A tryptophan sits in a loop beside an aspartate at this site on the tRNA (guanine-N(7)-)-methyltransferase of Actinomycetes, a surface that also presents prolines, histidines and phenylalanines. The binder is an 86-residue helical miniprotein. Nothing here is measured in a laboratory: structures and outcomes alike come from computer prediction.

Target sequence: MWPEYGHDIDGRSVLDLDALFGGRPVVLEIGFGMGEATAEMAAAEPGTGILAADVHTPGQGNLLRLIEARGLDNVRVANGDAIILLREMLPESSLAGIRVYFPDPWPKKRHHKRRIIQPEFLDLAASRMAPGAVLHCATDWEPYAEHMLETLTADERFANLHDGFAPRPDFRPRTRFEGQGLGKGHRVRDLLFRRV

Starting binder: RERRRRRELEEIREAAIEFLKSYERFQDFRIRVRRDRRDRDRDRDRDDDDRDEDEYMYRYAYKEMMGNYEYLRLLIEREARRRRRR

Computed backbone of the complex, before any changes:
Amino acid sequence: MWPEYGHDIDGRSVLDLDALFGGRPVVLEIGFGMGEATAEMAAAEPGTGILAADVHTPGQGNLLRLIEARGLDNVRVANGDAIILLREMLPESSLAGIRVYFPDPWPKKRHHKRRIIQPEFLDLAASRMAPGAVLHCATDWEPYAEHMLETLTADERFANLHDGFAPRPDFRPRTRFEGQGLGKGHRVRDLLFRRV
Amino acid sequence: RERRRRRELEEIREAAIEFLKSYERFQDFRIRVRRDRRDRDRDRDRDDDDRDEDEYMYRYAYKEMMGNYEYLRLLIEREARRRRRR
């Protein structure tokens, strides 16, 4: 499993996405956690390649287990920092999309510079995304959702596919807490922006 | 054979370390939430935004800890099944 489906993000060489994914359009998923949603999305869309990047070793191991158990051939696990992957290892205009689900919210104001959705990230994302590719963000921390919306709306390289927040697209699995009515802290906001 | 067994045991060790780290983070936020609830009863100057942030992070840390726990449990169950076959 590891040699075929695992990749270290070391910044040394540009990945051959067509070879890895058999010519499928490729979506980068950043911060896949334990990989359950990744496996569900891969199974539901066999014609899409998912390059799933995370630093979390147990999550990488669990996603590889799910890939094997379900016989998925359209997922590859990337071990390491997705920023290095975007900057050093992916060609311009090579991605059909980027998915950033439930990133660390860093709620304290002094930590907001640690959030992934920033203008610097959007520079990299815009460069690696093909025209028409979709950047999809999801969070259940309302203040961060509002910041994401403001930041993306201000960037002329991205056009919102909806008026504000989007309804959950079918391809993003519902979390077990979504829709339970446990107050505002469990309402998930989706953002869908197209690279123009 | 022995390399594979060493590798599988190292997976368990790594998963256990990650679970314990996330457990400690969860406990740190649990303590903060309990403190915030006591301070609200005594001191009206407490910032409501700080309390909401701690409550959110408590739930977030719980989810991380439980994901790590479930993965560790799967690895331990795999090891237990292997030992029963001996």

Each trial makes one or more substitutions in the incumbent, the best binder so far. They are carried forward only if the variant comes out ahead.

Problem: The binder's Y60, on helix 2, hydrogen-bonds to target D104 and rests against P105. What does Y60Q do?

Solution: It comes out behind in the prediction. The glutamine only grazes target D140, and binder D54 loses its salt bridge to target K108. Glutamine can form hydrogen bonds, but here it apparently cannot replace the ring's reach and packing.

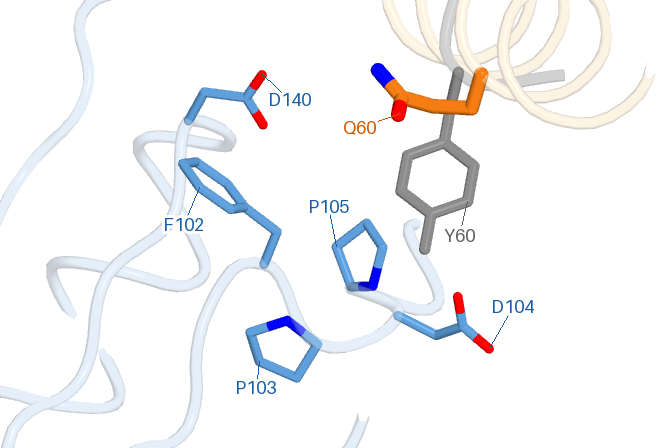
Y60Q is shown near target D104, P105 and D140, with the old side chain gray, the new one orange and the target's residues blue. Throughout, dashed lines are the polar contacts of just the one model drawn; some don't hold up in repeat predictions, and the text doesn't count them.

Problem: Binder M57, on helix 2, lies against target P107. How does M57R fare?

Solution: The prediction puts it behind the incumbent. The variant cannot be placed reliably, so its contacts are unknown. A charged side chain may be a poorer partner than methionine for a nonpolar proline ring.

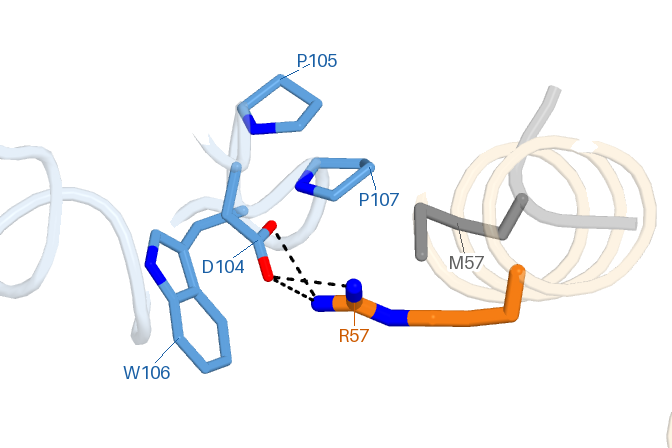
M57R is shown with target D104, P105, W106 and P107.

Problem: On the binder's helix 1, E18 touches target P58. On helix 2, Y56 sits against target P105, D140 and W141 and hydrogen-bonds to D140. What follows from E18V/Y56M?

Solution: The pair falls behind, with no dependable predicted arrangement. Methionine has neither tyrosine's ring nor its hydroxyl, which makes position 56 a plausible cause, though the valine may contribute.

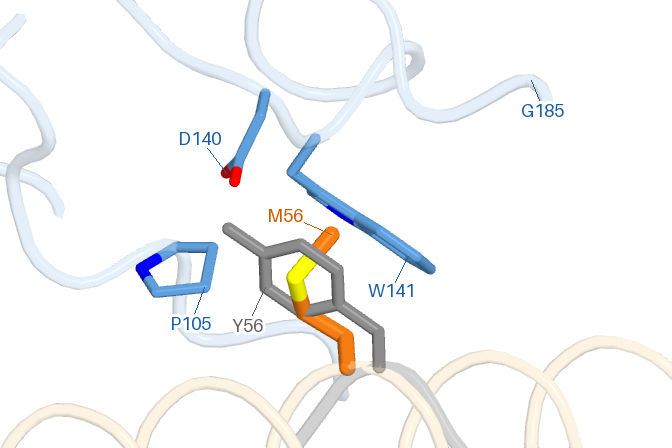
Y56M is shown among target P105, D140, W141 and G185.

Problem: Binder K63 forms a salt bridge with target D140 and lies along F177. What happens with K63Y?

Solution: This variant comes out far behind in the prediction, and its placement is uncertain. Tyrosine could in principle pack against a phenylalanine, but it is bulkier than lysine and lacks the positive charge that D140 probably favors.

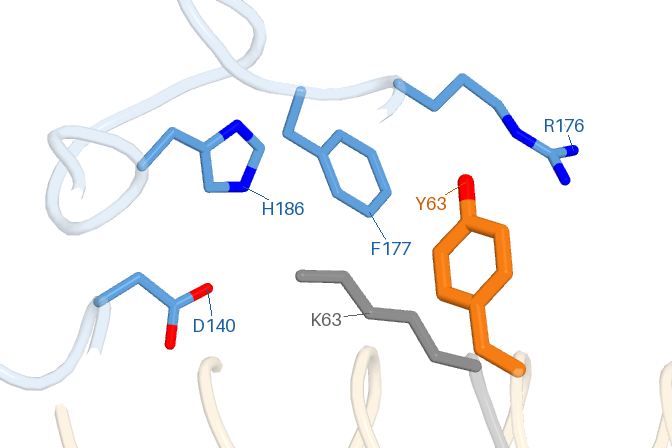
K63Y is shown with target D140, R176, F177 and H186.

Problem: Binder E14, on helix 1, only brushes target T57. Does E14L matter?

Solution: The prediction is essentially level. Leucine brushes T57 just as lightly, suggesting that this position is too peripheral for the change in chemistry to count.

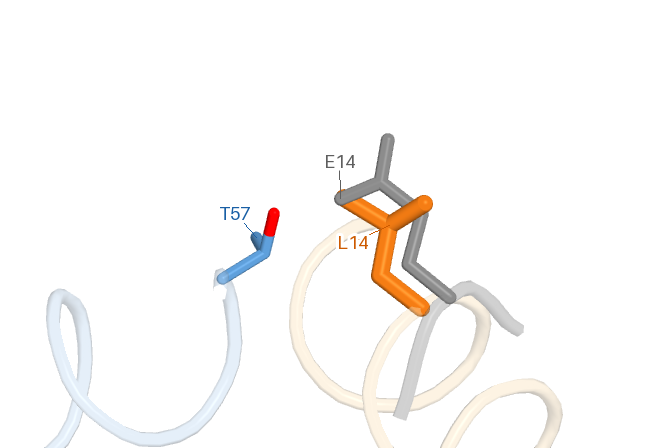
E14L is shown beside target T57.

Problem: On helix 2, binder D49 has no lasting target contact, while R59 skims target G185 and H186. What does D49K/R59Y bring?

Solution: It comes out ahead in the prediction and becomes the incumbent. K49 still has no steady partner, but Y59 settles against target F177, L182, G183 and H186. Binder Y62 and M66 now meet F177 too. An aromatic ring filling this largely nonpolar patch is the likely reason, although neither substitution is tested alone.

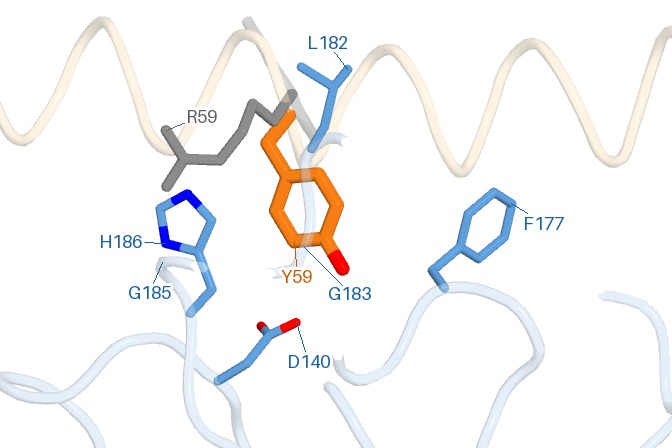
R59Y is shown with target F177, L182, G183 and H186.

Problem: Binder E64 lies near the like-charged target D104 in the starting design, though it has no steady contact in the incumbent. How does E64K compare?

Solution: The charge reversal moves ahead in the prediction and is kept. K64 makes only glancing contact with D104, so direct contacts explain little. A positive charge may simply suit the neighborhood of that aspartate better than a negative one.

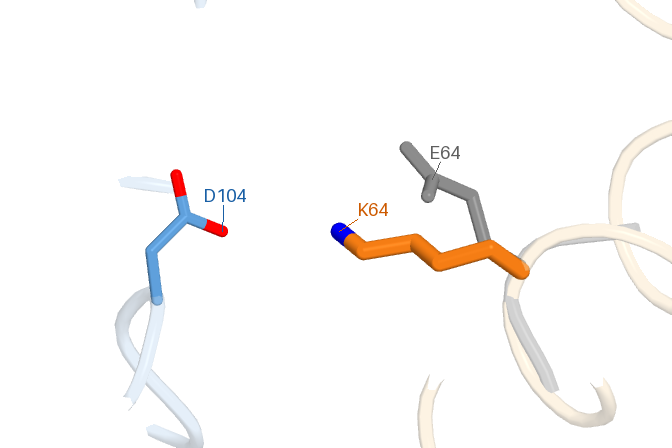
E64K is shown beside target D104.

Problem: Binder E18 rests on target P58, and binder Y58 just reaches target L182. What is the effect of E18D/Y58H?

Solution: The variant roughly ties with the incumbent. D18 stays against P58 and adds a hydrogen bond to target H56, while H58 has no stable contact. The new bond may gain little over bonding to water, or the substitutions may offset each other.

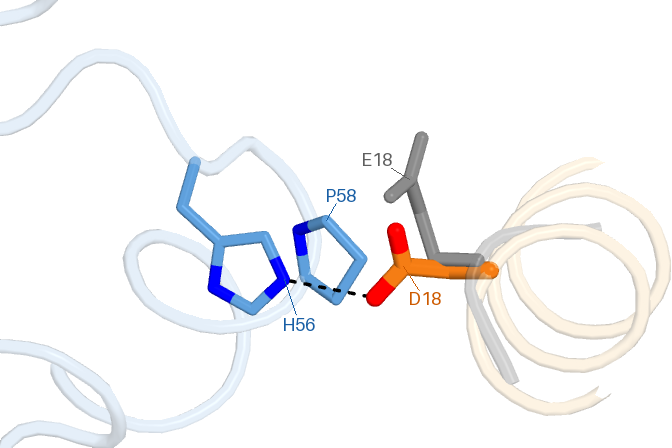
E18D is shown with target H56 and P58.

Problem: Further along helix 2, binder N68 hydrogen-bonds to target H56, and binder Y71 covers target M34, P58, G61 and N62. Where does N68Q/Y71L land?

Solution: It lands behind in the prediction. Q68 preserves the hydrogen bond, but L71 no longer reaches G61, and binder Y59 loses touch with target F177. Leucine probably fills this surface less fully than tyrosine, though the longer glutamine could share the blame.

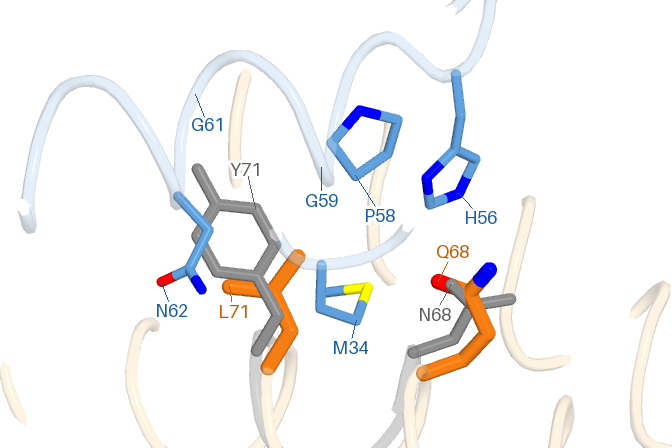
N68Q/Y71L is shown with target M34, H56, P58, G61 and N62.

Problem: Binder Y56 now contacts target P105, D140, W141 and H186, with its hydrogen bond to D140 intact. Binder Y59 lies against target F177, L182, G183 and H186. What does Y56Q/Y59I do?

Solution: The prediction leaves it far behind and offers no trustworthy geometry. Removing both rings probably strips away broad packing that the smaller side chains cannot restore. How the cost divides between them is unknown.

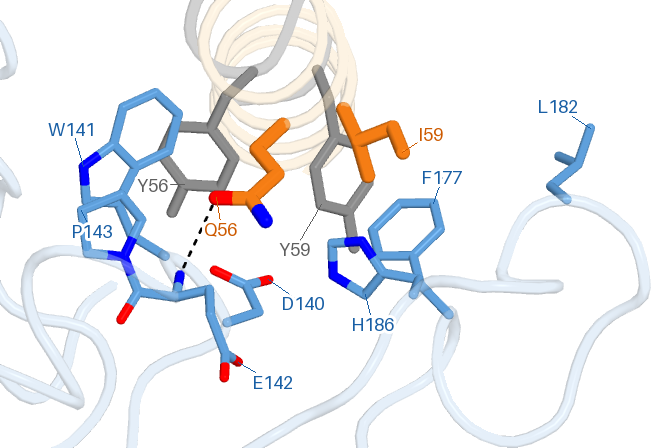
Y56Q/Y59I is shown with target D140, W141, F177, L182 and H186.

Problem: Binder Y58 grazes target L182, while binder Y60 hydrogen-bonds to target D104 and leans on P105. How does Y58A/Y60N turn out?

Solution: It finishes about level and is not kept. A58 has no lasting contact, N60 only skims D104 and P105, and binder Y59 slips off target F177. However, binder K64 gains a salt bridge to D104. That bridge may compensate for the lost tyrosine, an option that Y60Q lacks with glutamate at position 64.

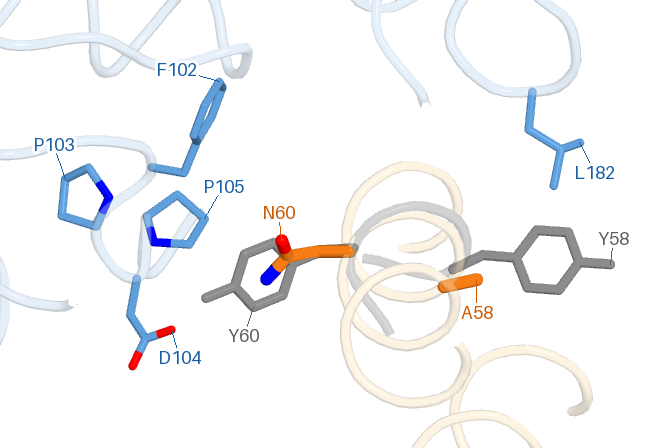
Y58A/Y60N is shown with target D104, P105 and L182.

Problem: Binder K63 still pairs with target D140 and touches F177. What comes of K63R?

Solution: Little changes in the prediction. Arginine keeps both interactions, and binder Y59 gains a hydrogen bond to D140 without evident benefit. Set beside K63Y, this suggests that the position needs a long, positively charged side chain, and that either kind serves.

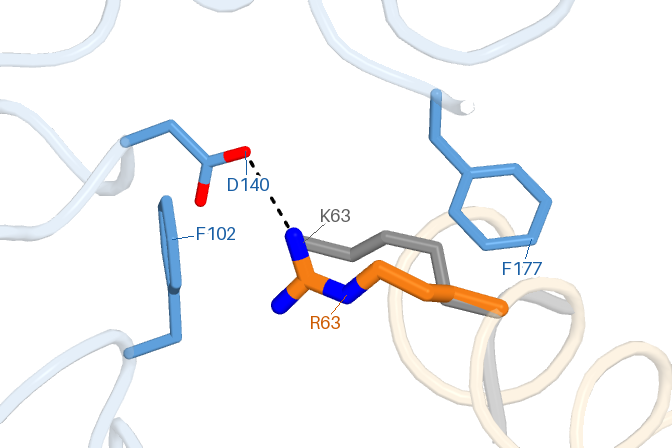
K63R is shown with target F102, D140 and F177.

Problem: Binder Y62 sits against target F177 and L182. What happens when Y62F removes its hydroxyl?

Solution: Variant and incumbent come out about even. Phenylalanine keeps the same partners, so the ring appears to supply the packing. Binder Y59 again picks up a hydrogen bond to target D140 with no clear gain.

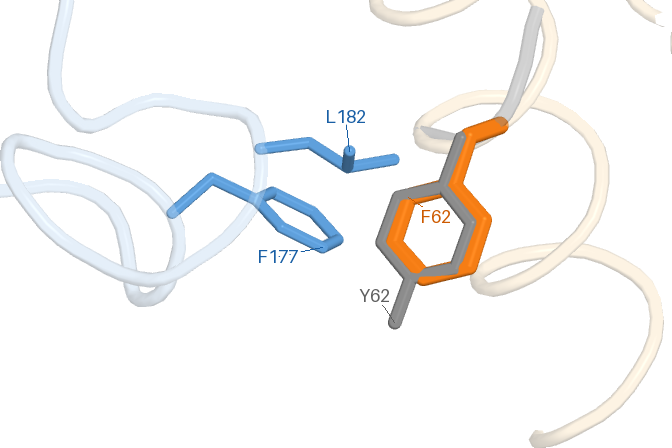
Y62F is shown with target F177 and L182.

Problem: Binder E18 touches target P58, and binder N68 hydrogen-bonds to target H56. How does E18W/N68D fare?

Solution: This pair comes out ahead in the prediction and is carried forward. W18 spreads across target V55, H56 and P58 and hydrogen-bonds to T57. D68 keeps the bond to H56, while binder M66 loses contact with target F177. The broad indole ring plausibly drives the gain, but its effect is not separated from that of the aspartate.

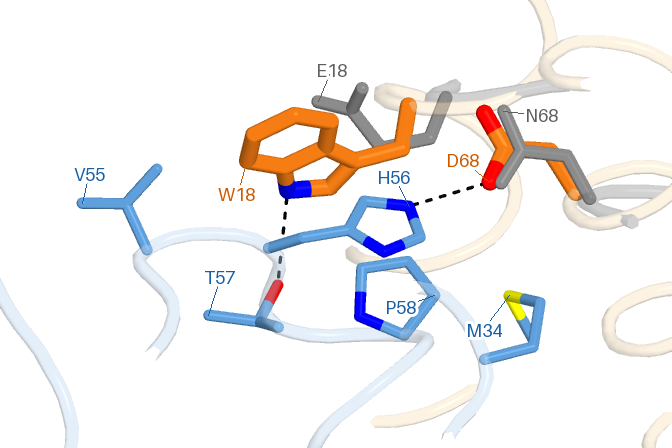
E18W/N68D is shown with target V55, H56, T57 and P58.

Problem: Neither binder F29, on helix 1, nor R78, on helix 2, has a steady target contact. What does F29A/R78E change?

Solution: The prediction stays about where it is, and the incumbent stands. A29 finds no partner, but E78 forms a salt bridge with target R65, which binder Y71 now also touches. Binder E70 no longer sits near the like-charged target E36, while binder Y59 loses target F177. These mostly favorable-looking changes do not readily explain the tie.

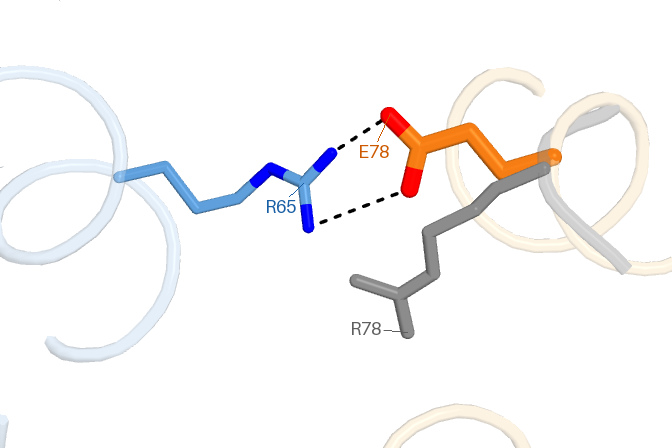
R78E is shown beside target R65.

The best design overall carries E18W/D49K/R59Y/E64K/N68D. It comes out far ahead of the starting binder in the prediction, with a confidently modelled interface.

Final binder: RERRRRRELEEIREAAIWFLKSYERFQDFRIRVRRDRRDRDRDRDRDDKDRDEDEYMYYYAYKKMMGDYEYLRLLIEREARRRRRR

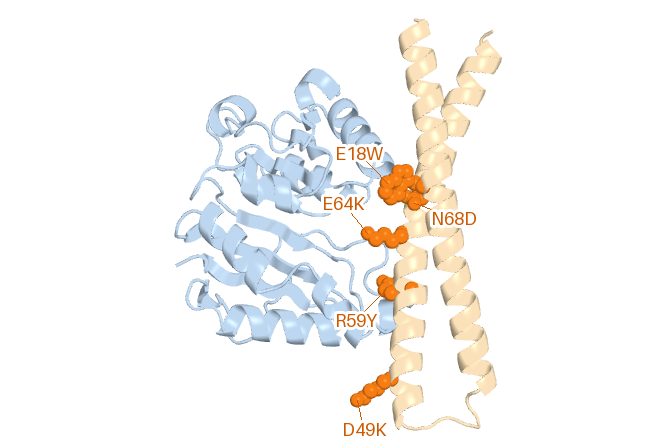
The whole final complex is shown with the target pale blue, the binder pale orange and the side chains that differ from the start as orange spheres.

The predictions favor a binder whose helix 2 lays aromatic rings along the target. Binder Y56 meets target P105, D140 and W141, binder Y59 covers target F177, L182, G183 and H186, and binder Y71 lies over target M34, P58, G61 and N62. Either tyrosine or phenylalanine serves at binder position 62. Tryptophan at 18 on helix 1, introduced together with aspartate at 68, is favored around target H56. Much of this evidence comes from paired substitutions, so individual contributions remain inferred.

Around those rings, the predictions favor matching charges: lysine or arginine at binder position 63 for target D140, and lysine at 64 near target D104. Binder D50, E53 and D54 pair with target K108, though no trial varies them. The changes to avoid are tyrosine at 63, arginine in place of the nonpolar M57, and loss of the rings at 56, 59 or 71. Loss of Y60 is tolerated only in a variant where K64 takes up target D104. An extra hydrogen bond or salt bridge does not by itself promise stronger predicted binding.